# A nanobody against a pentatricopeptide repeat protein

## The starting design and how it sits

The starting design is a 120-residue nanobody that lies against the helices and a connecting loop of a pentatricopeptide repeat superfamily protein from fabids. The target sequence may be just one domain of that protein. All the structures here are predictions, and each effect is computed from them rather than measured.

Target: MGFHSQVFVVSAVIDAYAKCGDIGSARMTFSQSFRSGDVVIYNAMIMACAHHGLDKEAMGIFEKMKLARIKPSQATYVSVISACGHVGQVDLGRLLFESMNSDSKMETISEDIYGCIVDMLSRSGYLEDARQMIEGMPYTPWPAILRSLLSGCRIHGNIELGEWTAKRLVQLVPENDVPYVLLSKVYSEGGSWEDATKIRREMIERGVLKNTGYSWIEV

Starting nanobody: QVQLQESGGGLVQPGGSLRLSCAASGSTISGYSVGWYRQDPGKGRELVALIFDDGLKFYAGSVKGRFTISRDNAKNTVYLEMSSLKPEDTAVYYCNANLIEGGRRIRSFWGQGTQVTVSS

Residues are numbered sequentially along each chain, without an antibody numbering scheme.

The nanobody's CDR2 loop provides much of the contact. Its Leu50, Phe52, Leu56 and Phe58 cover a largely greasy patch formed by the target's Met59, Phe62, Leu92 and Leu96, and its Asp53 makes a salt bridge with target Lys56. From the framework, Tyr37 hydrogen-bonds to target Asp91, while Leu47 rests against target Asp91 and Leu95. CDR3 meets the target's loop, with Ile100 against Gln89 and Arg105 hydrogen-bonded to the backbone of Gly88.

Every swap is in the nanobody, and each mutant is built from the best design so far and compared with it.

## CDR2 and the tip of CDR3

Q: What happens with Leu50→Met + Leu56→Val in CDR2 + Gly103→Phe in CDR3?

A: Predicted affinity decreases sharply. In the starting design, Leu50 sits against target Leu92, Leu56 lies on target Met59 and Glu63, and Gly103 only grazes target Gly53, His86 and Val87. The mutant cannot be placed reliably on the target, so its contacts are unknown. Altered CDR2 packing or a bulky ring in place of a flexible glycine could be responsible, but the three swaps cannot be separated.

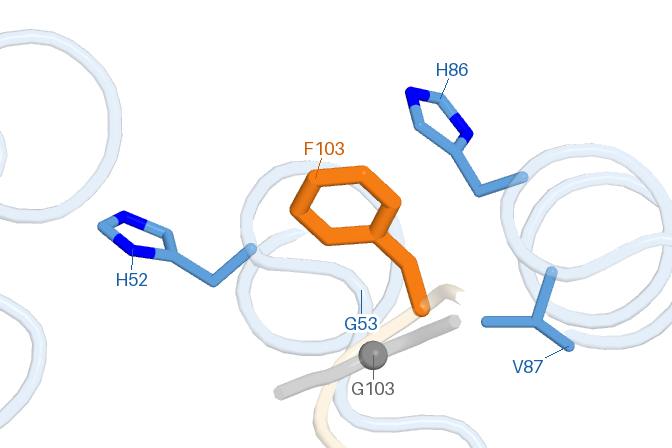
Gly103→Phe laid onto the earlier pose near target His52, Gly53, His86 and Val87, with the old side chain gray, the new one orange and the target's residues blue. In every panel, a dashed line is a polar contact in that particular model; the discussion ignores those that don't recur across predictions.

Q: How does Asp54→Phe, in CDR2, affect the design?

A: It decreases predicted affinity. Asp54 makes only glancing contact with target Lys56, and the mutant has no dependable pose. A negative charge near that lysine may help even without a salt bridge, whereas phenylalanine puts an uncharged, greasy ring in a polar spot.

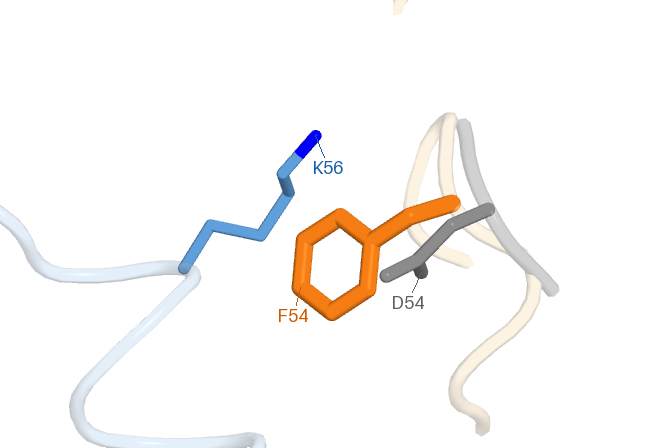
Asp54→Phe laid onto the earlier pose beside target Lys56.

Q: What about Asp54→His + Phe58→Thr in CDR2 + Gly103→Met in CDR3?

A: The result is a large decrease in predicted affinity, with no trustworthy arrangement of the complex. Asp54 and Gly103 touch the target only lightly, but Phe58 spans target Met59, Phe62, Leu92 and Leu96. Small, polar threonine is unlikely to cover that surface, which makes it a plausible cause, although this mutant does not isolate it.

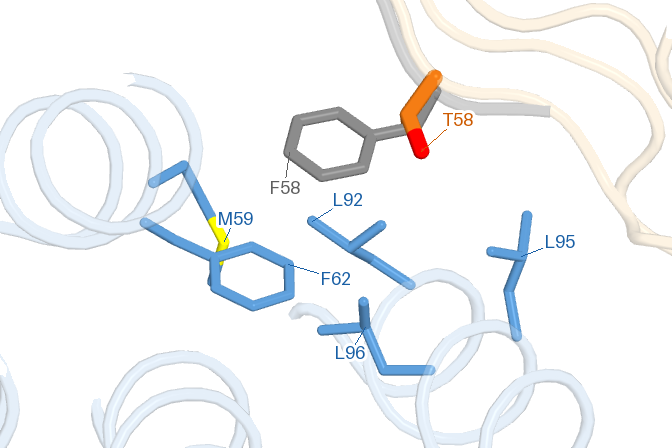
Phe58→Thr laid onto the earlier pose among target Met59, Phe62, Leu92, Leu95 and Leu96.

## CDR3 beside the target's Gln89

Q: What does Ile100→Tyr do in CDR3?

A: Predicted affinity decreases. Isoleucine offers a compact, branched surface to target Gln89. Tyrosine is longer and flatter and may fit the space less well, but the mutant's position on the target is too uncertain to show this.

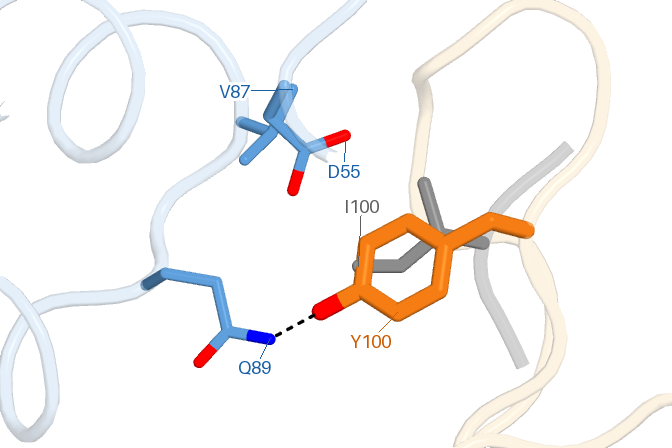
Ile100→Tyr near target Asp55, Val87 and Gln89.

Q: How does Ile100→Met compare?

A: This swap also decreases predicted affinity, and again no reliable pose emerges. Methionine is hydrophobic like isoleucine, but unbranched and more flexible. Together with the tyrosine result, this suggests that the contact with target Gln89 depends on shape as well as greasiness.

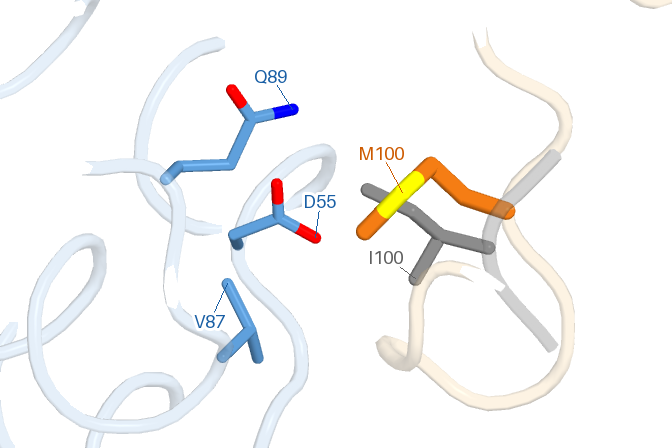
Ile100→Met near target Asp55, Val87 and Gln89.

## CDR2 over the target's Leu92

Q: What follows from Leu50→Val in CDR2?

A: A decrease in predicted affinity follows. Leu50 reaches target Leu92, and valine, being a carbon shorter, may fall short of it. This remains an inference because the mutant's placement is uncertain.

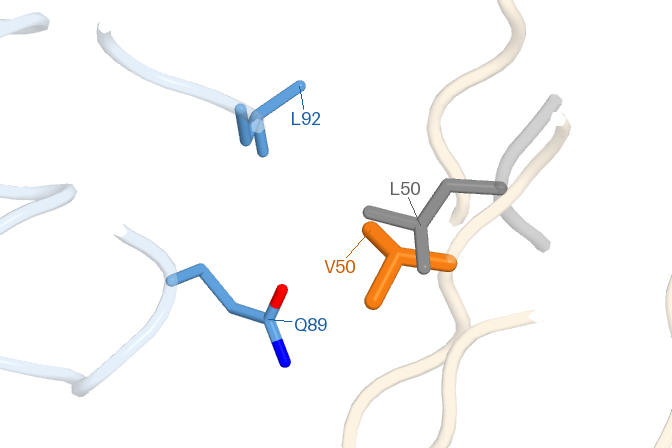
Leu50→Val near target Gln89 and Leu92.

Q: And Phe52→Tyr, in the same loop?

A: Predicted affinity increases greatly, and this mutant becomes the best design so far. Phe52 lies against target Lys56, Met59 and Leu92. Tyrosine keeps all of that packing and adds a hydrogen bond to target Asp55. The position seems suited to a ring that covers the greasy patch while offering a hydroxyl to a carboxylate at its edge.

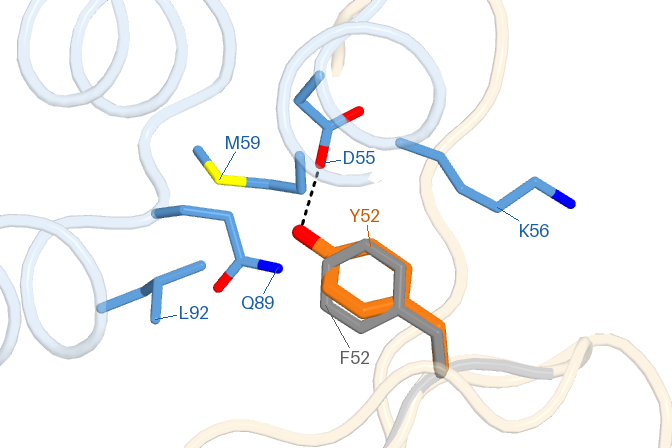
Phe52→Tyr among target Asp55, Lys56, Met59, Gln89 and Leu92.

## CDR2 and CDR3 around the target's Gln89

Q: With Tyr52 in place, how does Ile100→Tyr fare?

A: It decreases predicted affinity. In the best design so far, Ile100 touches both Val87 and Gln89 of the target. Tyr100 stays against Gln89 and hydrogen-bonds to it, but gives up Val87. Elsewhere, the nanobody's Tyr52 loses its packing on target Leu92, and its Arg105 loses the hydrogen bond to the backbone of target Gly88. The larger ring appears to disturb more than its new bond repays.

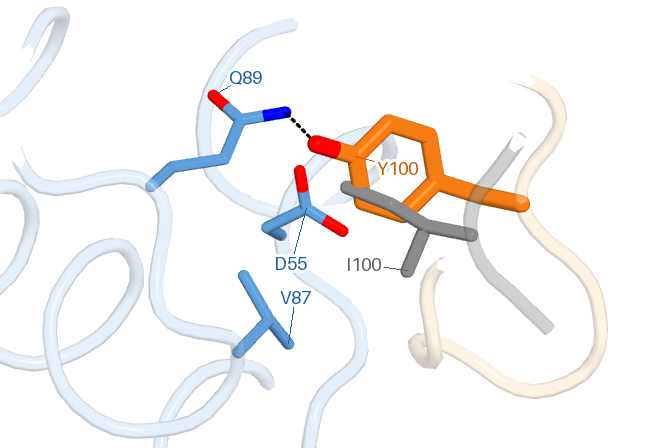
Ile100→Tyr with target Asp55, Val87 and Gln89.

Q: What is the effect of Leu50→Tyr in CDR2?

A: Predicted affinity increases, so Tyr50 is carried forward alongside Tyr52. Like leucine, the ring sits against target Leu92, and it also reaches target Gln89 with a hydrogen bond. Read with the valine result, this suggests that position 50 needs enough reach to cover Leu92 and benefits from a polar tip beyond it.

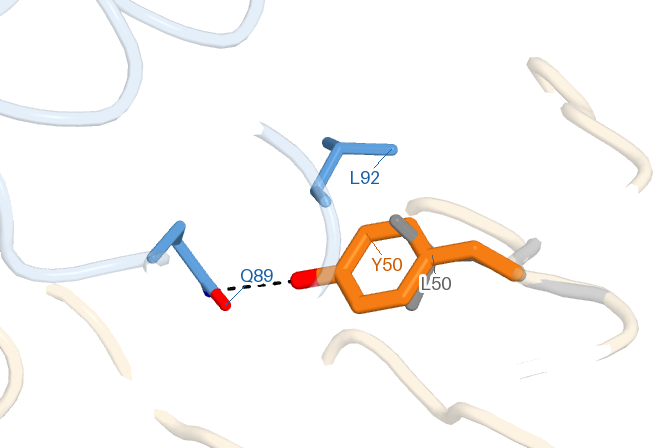
Leu50→Tyr with target Gln89 and Leu92.

Q: What does Ile100→Tyr do in the design carrying both Tyr50 and Tyr52?

A: Here the decrease in predicted affinity is large. Tyr100 again hydrogen-bonds to target Gln89 and lies against it, and again loses the contact isoleucine makes with target Val87. Tyr50 already engages Gln89, so another ring may crowd the site, though the contacts do not establish why the penalty is greater this time.

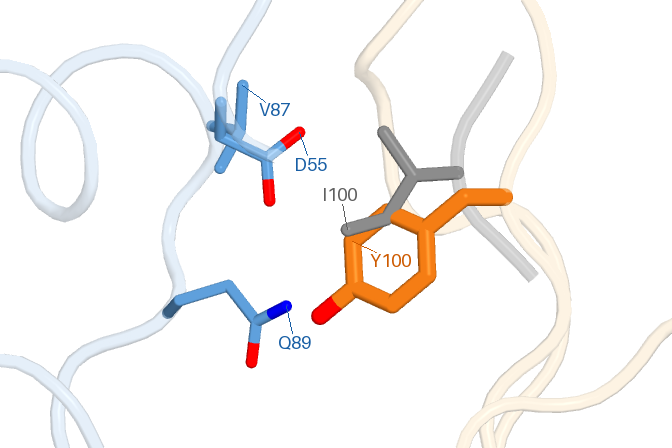
Ile100→Tyr beside target Asp55, Val87 and Gln89.

Q: How does the design respond to Asn98→Gly in CDR3?

A: Its predicted affinity decreases. Asn98 merely brushes target Gln89, and glycine makes no lasting contact with the target. So small a change in contact explains little. Glycine may also loosen the base of CDR3.

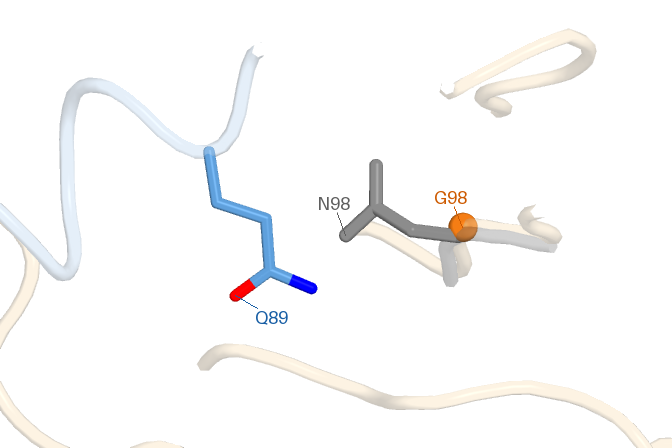
Asn98→Gly near target Gln89.

## CDR2 against the target's helices

Q: What comes of Tyr50→Asn?

A: Predicted affinity decreases steeply, and the mutant has no reliable pose. Asparagine can form hydrogen bonds, but it probably lacks both the length to reach target Gln89 and the nonpolar surface to cover target Leu92. Polarity alone does not seem to replace the tyrosine.

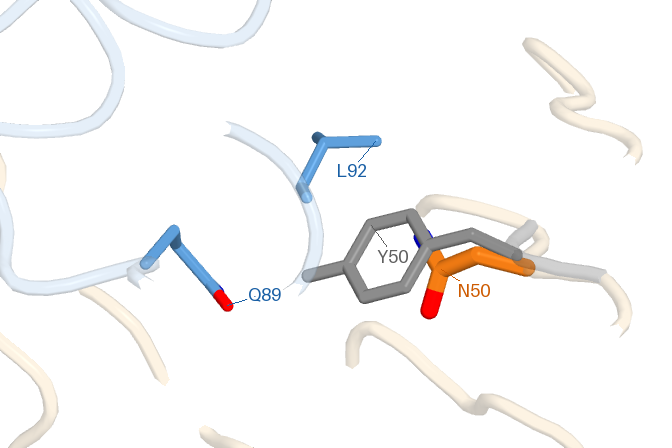
Tyr50→Asn laid onto the earlier pose near target Gln89 and Leu92.

Q: What does Phe58→Thr do on its own?

A: It brings a large decrease in predicted affinity, leaving the complex poorly defined. The swap removes the ring that lies across target Met59, Phe62, Leu92 and Leu96, so Phe58 looks like a hydrophobic anchor. This could also account for the earlier triple mutant containing Thr58, though it does not show that the other swaps there are harmless.

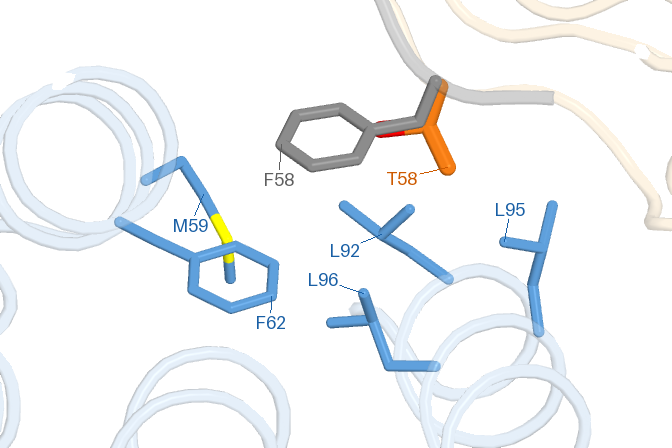
Phe58→Thr laid onto the earlier pose facing target Met59, Phe62, Leu92, Leu95 and Leu96.

Q: What happens with Tyr52→Trp in CDR2 + Ile100→Leu + Gly103→Ser in CDR3?

A: Predicted affinity decreases greatly, and no dependable pose is found. The swaps replace the tyrosine that bonds to target Asp55, reshape the side chain against target Val87 and Gln89, and stiffen a glycine position that skims target Gly53, His86 and Val87. Any of them could contribute.

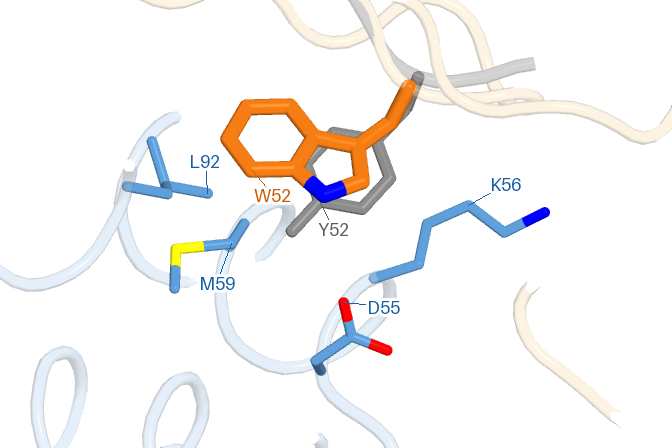
Tyr52→Trp laid onto the earlier pose near target Asp55, Lys56, Met59 and Leu92.

Q: And Tyr52→Trp alone?

A: The single swap is enough for a large decrease in predicted affinity, again with an uncertain pose. Tryptophan lacks the hydroxyl that reaches target Asp55, and its double ring may not fit among target Lys56, Met59 and Leu92. Since phenylalanine and tyrosine both settle there, the space probably suits a single ring. The separate effects of Leu100 and Ser103 remain unknown.

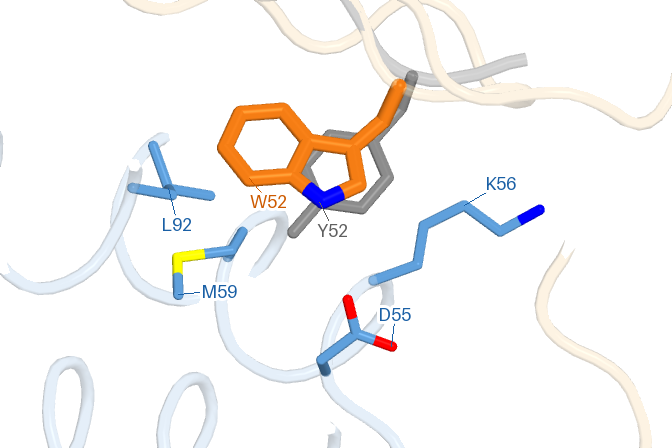
Tyr52→Trp laid onto the earlier pose among target Asp55, Lys56, Met59 and Leu92.

## The CDR loops and the target's backbone

Q: What is the outcome of Arg105→Pro in CDR3?

A: Predicted affinity decreases by a wide margin. In the best design so far, the backbone of Arg105 hydrogen-bonds to the backbone of target Val87, whereas Pro105 is left in only faint contact with that residue. Proline has no amide hydrogen to donate and restricts the shape of the loop, either of which could break the pairing.

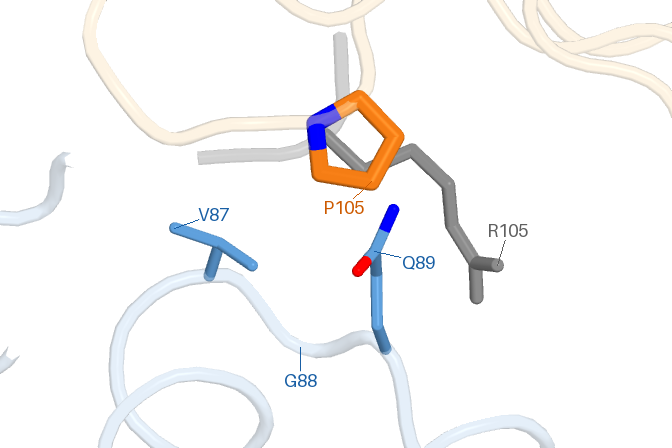
Arg105→Pro beside target Val87, Gly88 and Gln89.

Q: How does Ser33→Asn in CDR1 + Leu56→Ile in CDR2 + Gly103→Arg in CDR3 fare?

A: Predicted affinity increases, and all three swaps are kept. Their own contacts hardly explain the gain. Neither serine nor asparagine at position 33 touches the target consistently. Ile56 trades leucine's packing on target Met59 and Glu63 for light contact with target Lys56, Met59 and Gly60, and Arg103 just grazes target His86.

The new interactions arise elsewhere. The nanobody's Tyr52 gains a hydrogen bond to target Gln89, while its Arg104 bonds to the backbone of target Gly85 and settles against target Gly88. The loops may have shifted into a better fit, but no single swap can be credited.

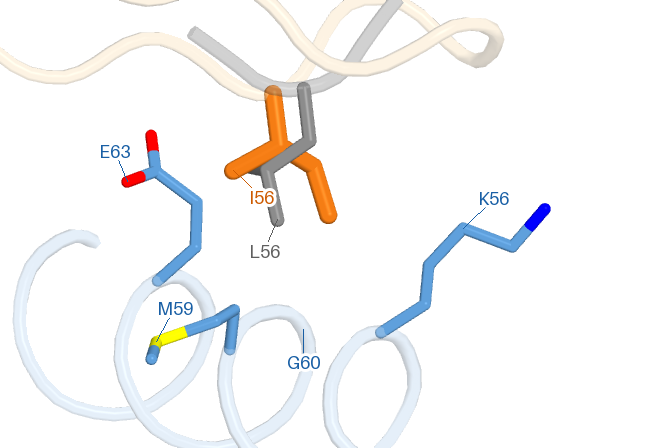
Leu56→Ile near target Lys56, Met59, Gly60 and Glu63.

## The whole interface

The best design overall carries Ser33→Asn + Leu50→Tyr + Phe52→Tyr + Leu56→Ile + Gly103→Arg. Its predicted affinity is far higher than that of the starting design, and its interface is modelled with confidence.

Final nanobody: QVQLQESGGGLVQPGGSLRLSCAASGSTISGYNVGWYRQDPGKGRELVAYIYDDGIKFYAGSVKGRFTISRDNAKNTVYLEMSSLKPEDTAVYYCNANLIEGRRRIRSFWGQGTQVTVSS

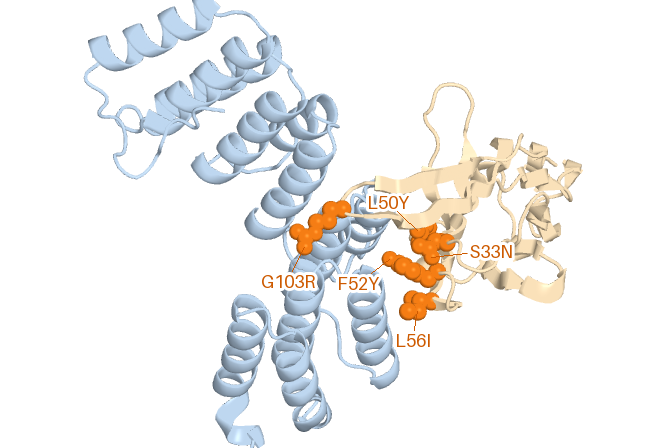
The final complex, with the target pale blue, the nanobody pale orange and the side chains that differ from the start shown as orange spheres.

## What this target wants from a binder

The predictions favor aromatic rings in CDR2 over the target's greasy patch. Phe58 covers target Met59, Phe62, Leu92 and Leu96. Tyrosines at nanobody positions 50 and 52 combine packing with hydrogen bonds at the patch's rim, Tyr50 to target Gln89 and Tyr52 to target Asp55 and Gln89. Nearby, the predictions support keeping Asp54 beside target Lys56. The Asp53 salt bridge to that lysine and the framework contacts of Tyr37 and Leu47 around target Asp91 are present in both the starting and final designs, though no swap tests them.

In CDR3, the predictions favor compact, branched Ile100 against target Val87 and Gln89, asparagine over glycine at position 98, and a backbone free to pair with the target's. In the final design, the nanobody's Arg104 and Ile106 also lie along the target's loop, although Arg104 comes close to the like charge of target Arg123.

The predictions disfavor short side chains at nanobody positions 50 and 58, tryptophan at 52, phenylalanine at 54, tyrosine or methionine at 100, and proline at 105. An added hydrogen bond appears to help when the existing packing survives, as at positions 50 and 52, but not when packing is given up for it, as at position 100.